Biochemist: One leucine on a helix of the target has side chains from both of the binder's first two helices gathered around it. The target is a hemagglutinin from Streptococcus sp. oral taxon 431, possibly just one domain: MSEFFKTEFGTKIKSSLKKTSKQQQGQSIYEVVDKGIDGLKKGDQLYLDARHKDHFEVFNKNGKISLVLNLDGSVNLTKTELAIRQGRRLK

The starting minibinder is: MSSAERRELLRDLRALIRMVEGRGFSRANLARNGNAVLRKVERRGFDIDEALLAELRAFIEELAPSSEDEEADYDDRARMARLLRRIARELRRQ

The two are predicted to dock like this:
């Protein structure tokens, strides 16, 4: 995450994220705390993919998968389709 | 617009249509993912009929205030799929 926060997108959204004490697959879960992230809602939860660290899995406030973001902030609709079909959830 | 960008958006539309035709998709998720397509069209400057984009935008606004647990019914999914297929047809003509 520290390297991500140095990127253009990461710098832009850092103040809209709060690191929580929760983890998924060894990755810290961050909570969206305002409307400052395009396409996300306050209360959304996200973590950086553990395998390739090249996308975020974004969950709603109820822990159900909502979308997958690329590191530039664009929605990855192909990975989103897979994630939703699999019914991914936060624990 | 480049041929690569058009192919990418067509691939995204096919993925979203597959999601929409599946089950368990909430009204809120239709809104979020429909909006992702709308913004890609707008940001990348694809020449899509404004009336069609206005229909998609209005439907997204209808869906967006739904609770995260409200399931999309058959009519919601069919309407979104139809709009997305119309966008795809326009892209193929370019």
């Amino acid at each position: 995450m520290s390297e991500f926060f140095k990127t253009e997108f990461g710098t832009k959204i850092k103040s809209s994220l709060k690191k929580t004490s929760k983890q998924q697959q060894g990755q810290s879960i961050y909570e969206v705390v305002d409307k400052g992230i395009d396409g996300l809602k306050k209360g959304d939860q996200l973590y950086l993919d553990a395998r390739h660290k090249d996308h975020f899995e974004v969950f709603n406030k109820n822990g159900k998968i909502s979308l997958v973001l690329n590191l530039d902030g664009s929605v990855n609709l192909t990975k989103t389709e897979l994630a939703i079909r699999q019914g991914r959830r936060l624990k | 617009m480049s041929s690569a960008e058009r192919r990418e958006l067509l691939r995204d539309l096919r993925a979203l249509i597959r999601m929409v035709e599946g089950r368990g998709f909430s009204r809120a998720n239709l809104a979020r993912n429909g909006n992702a397509v709308l913004r890609k069209v707008e940001r990348r400057g694809f020449d899509i009929d404004e009336a069609l984009l206005a229909e998609l935008r209005a439907f997204i606004e209808e869906l967006a205030p739904s609770s995260e647990d409200e399931e999309a019914d058959y009519d919601d999914r069919a309407r979104m799929a139809r709009l997305l297929r119309r966008i795809a047809r326009e892209l193929r003509r370019q």

Structural biologist: That leucine is L77. It shares a helix with the target's T80, E81 and I84, while D38, K41 and D44 give the site a charged side. All structures and binding outcomes here are computed, not measured.

Biochemist: Round one is D12Y/K40V/E68T. Binder D12 rests on target L77, K40 hydrogen-bonds to the target's V75 backbone, and E68 pairs with target K41 and hydrogen-bonds to N60.

Structural biologist: Predicted binding is greatly reduced, and no reliable pose emerges. Valine cannot make lysine's side-chain hydrogen bond and threonine has no charge, so lost polar links may contribute.

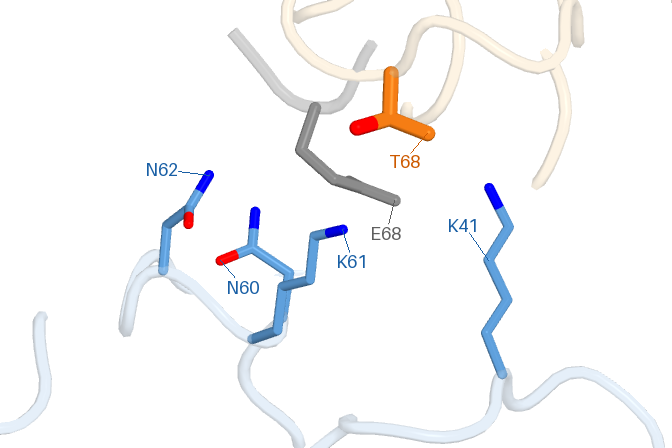
E68T laid onto the earlier pose near target K41, N60 and N62, with the old side chain gray, the new one orange and target residues blue. These views use one predicted model apiece and draw its polar contacts as dashes; the text counts only contacts that most of the models share.

Biochemist: Back on the starting design, what about F25E/A36L/E68Q? F25 lies against target I84, A36 against V75, and E68 against K41 and N60.

Structural biologist: Predicted binding is essentially unchanged, so the start remains the current lead. E25 and L36 keep the same partners, and Q68 bonds to target N60 without the salt bridge. Binder L16 now reaches target L77, and M19 reaches I84. These positions seem tolerant, though gains could be masking losses.

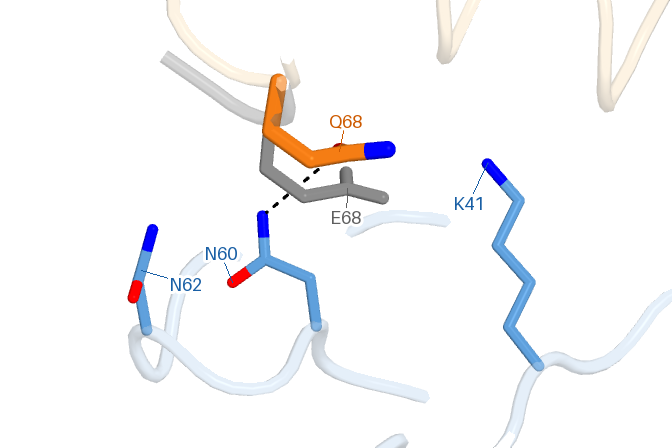
E68Q with target K41, N60 and N62.

Biochemist: Then D12I/A15F/N29I. D12 and A15 both touch target L77, and N29 hydrogen-bonds to the target backbone at I65.

Structural biologist: The binder finds no dependable placement, and predicted binding is sharply reduced. Phenylalanine may crowd a space that fits alanine, and isoleucine cannot replace asparagine's hydrogen bond.

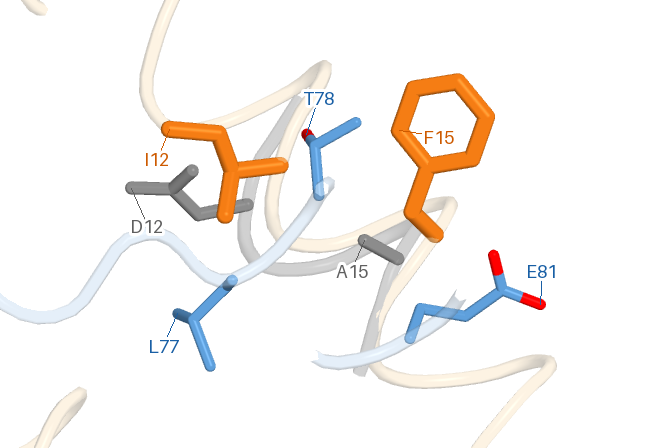
D12I and A15F on the earlier pose, beside target L77, T78 and E81.

Biochemist: In R18Y/M19Y/N33L, R18 starts against target E81 and M19 against T80 and E81. N33 touches target L77 and bonds to the S66 backbone.

Structural biologist: Predicted binding is much reduced, with no trustworthy pose. Rigid rings may fit that target helix less well than flexible chains, and leucine gives up the hydrogen bond.

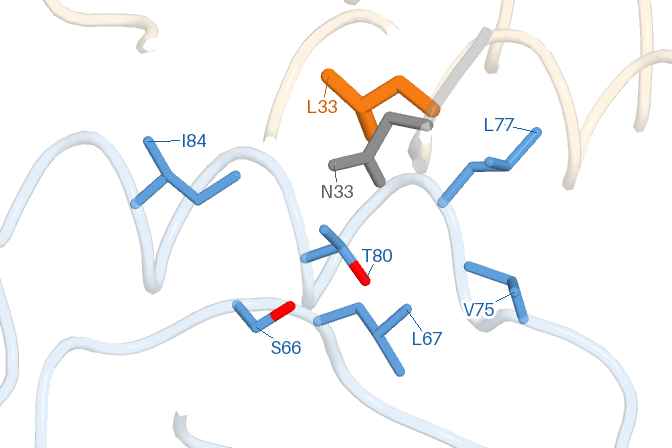
N33L among target S66, L67, V75 and L77.

Biochemist: How about D12E/E68W/D69L? D12 is on target L77. In the binder's loop, E68 pairs with target K41, while D69 pairs with K64 and bonds to N62.

Structural biologist: This leaves predicted binding severely reduced and the pose uncertain. Greasy side chains replace both acids facing those target lysines, a plausible cost.

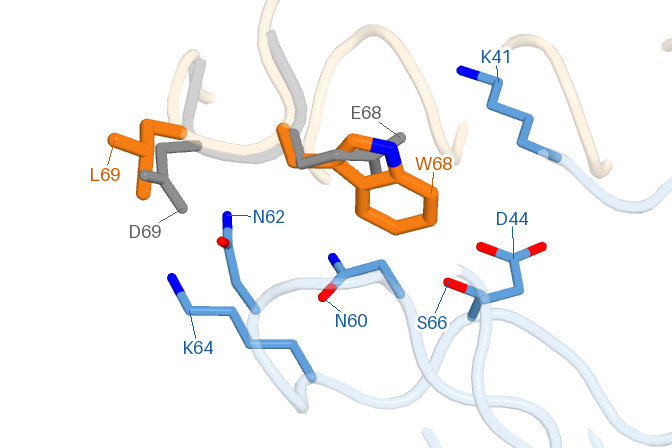
E68W and D69L on the earlier pose, near target K41, N60, N62 and K64.

Biochemist: Next comes R11K/A15M/A36P. R11 grazes target T78, A15 meets L77, and A36 meets V75.

Structural biologist: No convincing complex forms, and predicted binding is heavily reduced. Proline could disrupt the binder's second helix, although the larger residue at 15 may also matter.

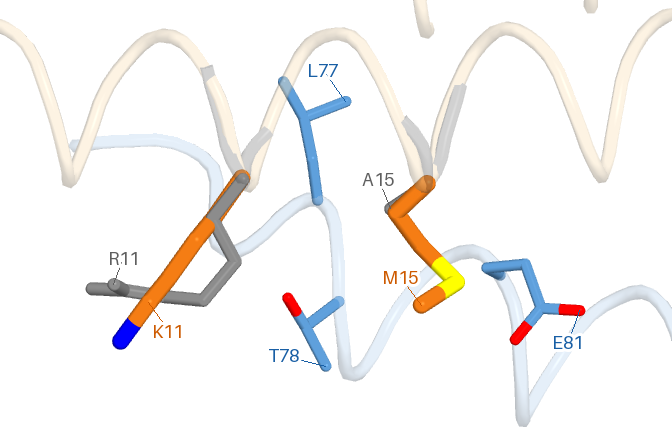
A15M and R11K on the earlier pose, by target L77, T78 and E81.

Biochemist: And L16F/F25L/A64R? L16 has no steady partner, F25 sits on target I84, and binder A64 only brushes target K41.

Structural biologist: Predicted binding is improved, and this becomes the current lead. F16 packs against target L77, L25 keeps I84, and R64 still only brushes K41. Binder R32 gains a hydrogen bond to the target's G39 backbone, while N33 loses its bond to S66. Covering the hydrophobic L77 with a ring is an appealing explanation, but that edit is never tested alone.

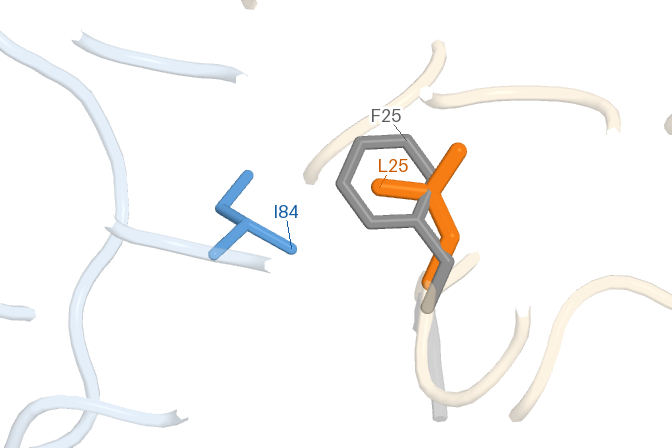
F25L against target I84.

Biochemist: On that lead, D12N/R32K/R39A. D12 touches target L77, and binder R39 pairs with target D38. R32 pairs with target D44, bonds to G39 and S66, and lies along K41 and L67.

Structural biologist: Predicted binding is drastically reduced, without a credible pose. Lysine keeps the charge but probably cannot reproduce arginine's spread of hydrogen bonds, and alanine cannot pair with D38.

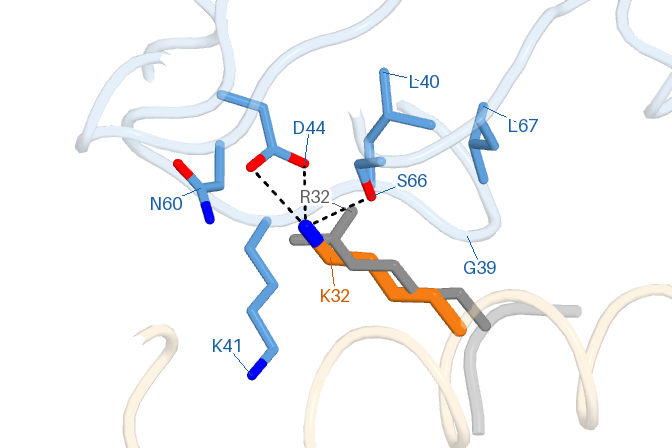
R32K amid target G39, K41, D44, S66 and L67.

Biochemist: What of R11M/M19A/N33K? R11 skims target T78, M19 spans T80, E81 and I84, and N33 rests on L77.

Structural biologist: The pose is unresolved and predicted binding greatly reduced. Alanine is likely too short to cover methionine's patch, and lysine would bring a charge beside the target leucine.

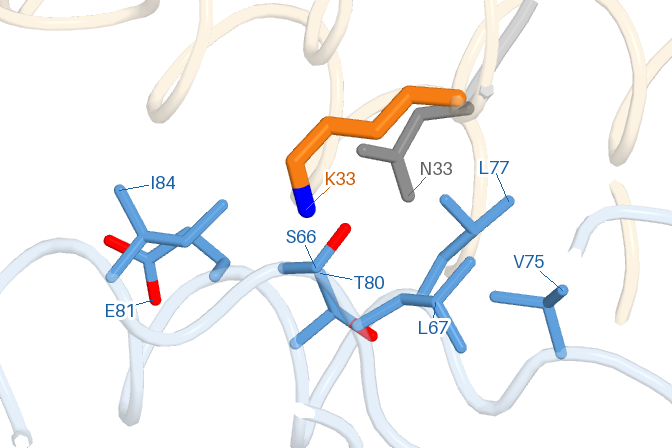
N33K on the earlier pose, near target S66, V75 and L77.

Biochemist: Now R32E/K40S/E68R. R32 pairs with target D44, K40 bonds to the V75 backbone, and E68 pairs with K41.

Structural biologist: Predicted binding is strongly reduced, with no settled pose. The reversals would set acid against target D44 and base against K41, so repulsion is a reasonable suspect.

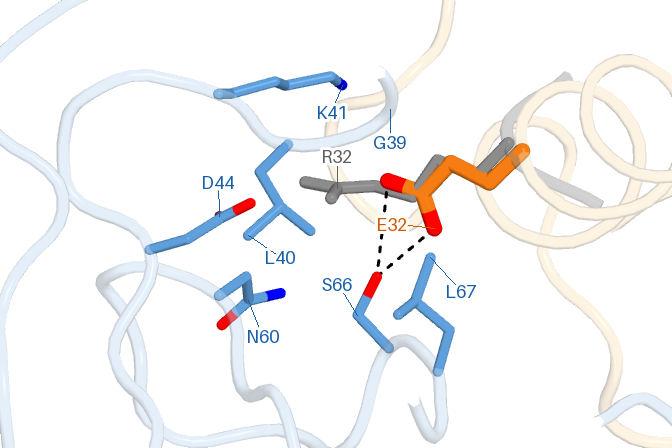
R32E with target K41, D44 and S66.

Biochemist: With M1P/A28S/E68D, M1 has no steady target contact, A28 grazes target K41, and E68 pairs with K41 and leans on N60.

Structural biologist: Here predicted binding is improved, giving a new current lead. P1 has no steady partner, S28 still grazes K41, and D68 keeps both contacts. Binder N29 gains a bond to the target's S66 backbone and packs on I84, and D69 settles against N62. The shorter acid might seat the loop better, but the contacts don't single out a cause.

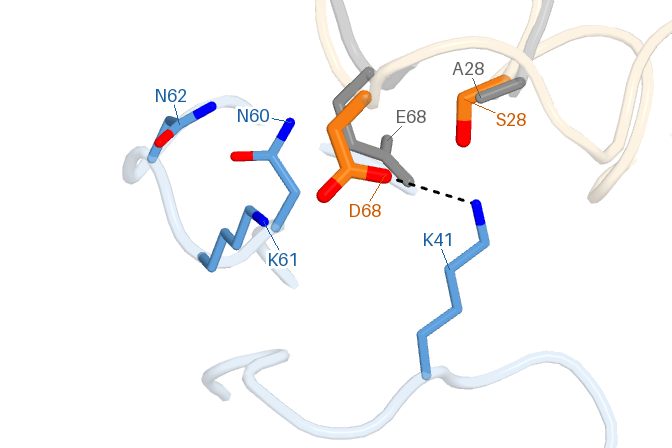
E68D and A28S near target K41, N60 and N62.

Biochemist: From there, R7Q/L13A/K40H. Neither R7 nor L13 steadily touches the target, and K40 bonds to its V75 backbone.

Structural biologist: Predicted binding is reduced. H40 has no steady contact, and binder M19 and N29 both leave target I84, although S28 gains a bond to K41. Histidine is probably too short to reach V75, and trimming L13 may loosen the binder's own packing.

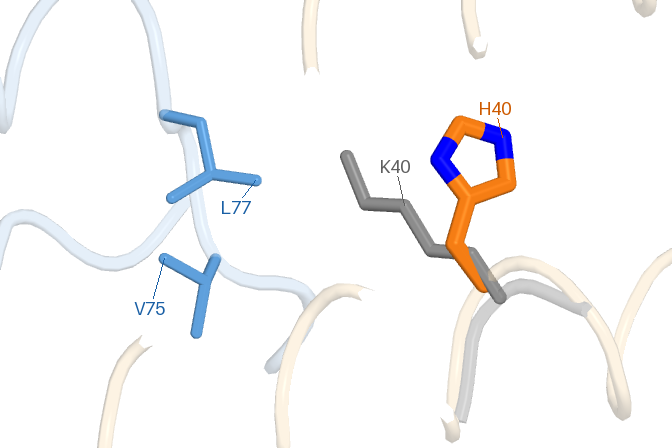
K40H near target V75 and L77.

Biochemist: Still on the current lead, N29Q/R39K/K40H. N29 bonds to target S66 and touches I84, R39 pairs with D38, and K40 bonds to V75.

Structural biologist: That gives a large reduction in predicted binding. Q29 bonds to the target's I65 backbone instead, K39 hardly reaches D38, and H40 again lacks a partner. Binder R32 also loses target G39. Similar chemistry apparently cannot stand in for the same length and shape.

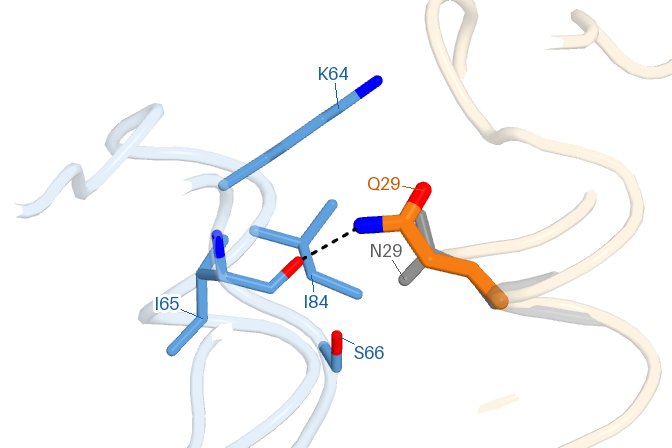
N29Q beside target I65, S66 and I84.

Biochemist: And D12I/F16Y/N35H? D12 and F16 lie on target L77, and N35 lightly touches target D38 and G39.

Structural biologist: Predicted binding is far reduced. The binder takes a different pose, where none of the new side chains steadily meets the target. Tyrosine's hydroxyl may be awkward beside a leucine. Every variant replacing D12 has also fared poorly, though always with other edits, and its packing contact doesn't explain why.

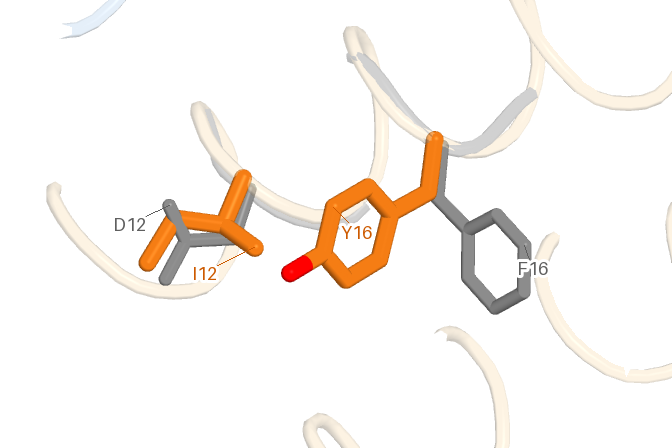
D12I and F16Y, with the old binder laid onto the new pose and no target residue close enough to draw.

Biochemist: What happens with M19L/G22E/N29Q? M19 covers target T80, E81 and I84, G22 has no steady partner, and N29 meets S66 and I84.

Structural biologist: Predicted binding is steeply reduced. E22 forms a salt bridge with target R85, but L19 misses T80 and Q29 again turns to I65. Binder R18, R32 and K40 lose their links to target E81, G39 and V75, respectively. The new charge pair seemingly cannot offset that rearrangement.

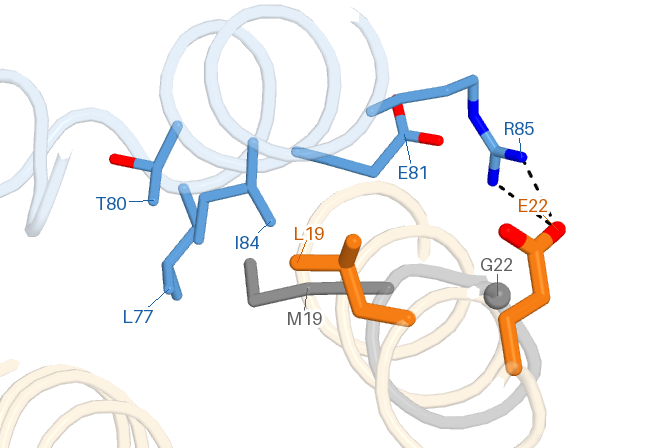
M19L and G22E with target T80, E81, I84 and R85.

Biochemist: Then there is R11Y/A15T/R39P. R11 grazes target T78, A15 grazes L77, T78 and E81, and R39 pairs with D38.

Structural biologist: With no reliable pose, predicted binding is greatly reduced. Proline removes the salt bridge and may kink the helix, while threonine adds a branch close to the target.

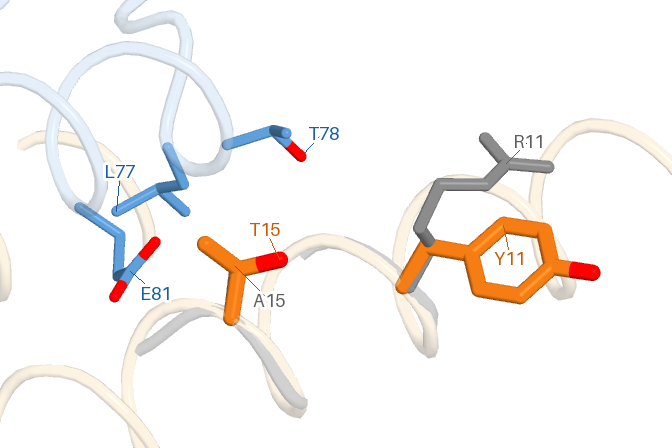
A15T and R11Y on the earlier pose, by target L77, T78 and E81.

Biochemist: Which design comes out best?

Structural biologist: The round eleven design, carrying M1P/L16F/F25L/A28S/A64R/E68D. Its interface is confidently modelled, and predicted binding is greatly improved over the start. Its sequence is: PSSAERRELLRDLRAFIRMVEGRGLSRSNLARNGNAVLRKVERRGFDIDEALLAELRAFIEELRPSSDDEEADYDDRARMARLLRRIARELRRQ

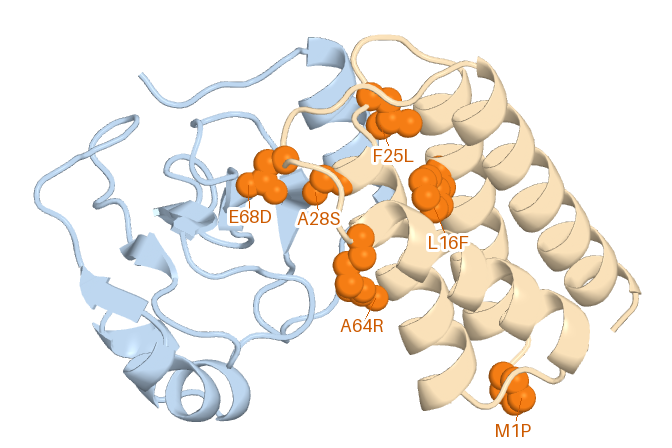
The whole final complex, with the target pale blue, the binder pale orange and side chains that differ from the start as orange spheres.

Biochemist: So what does this target want from a binder?

Structural biologist: The predictions favor hydrophobic cover for its helix: binder F16 on L77, flanked by D12 and N33, flexible M19 across T80, E81 and I84, and L25 on I84. They favor binder N29 and K40 bonding to the target backbone at S66 and V75. Charges should be complementary, with binder R32 at target D44, R39 and R43 at D38, R18 at E81, and the acidic D68 and D69 facing K41, N60, N62 and K64.

They disfavor prolines within the binder's second helix, reversed charges, a greasy loop, anything larger than alanine at 15, and even conservative swaps at 19, 29, 32, 39 and 40. Since the edits all come in groups, each preference remains an inference.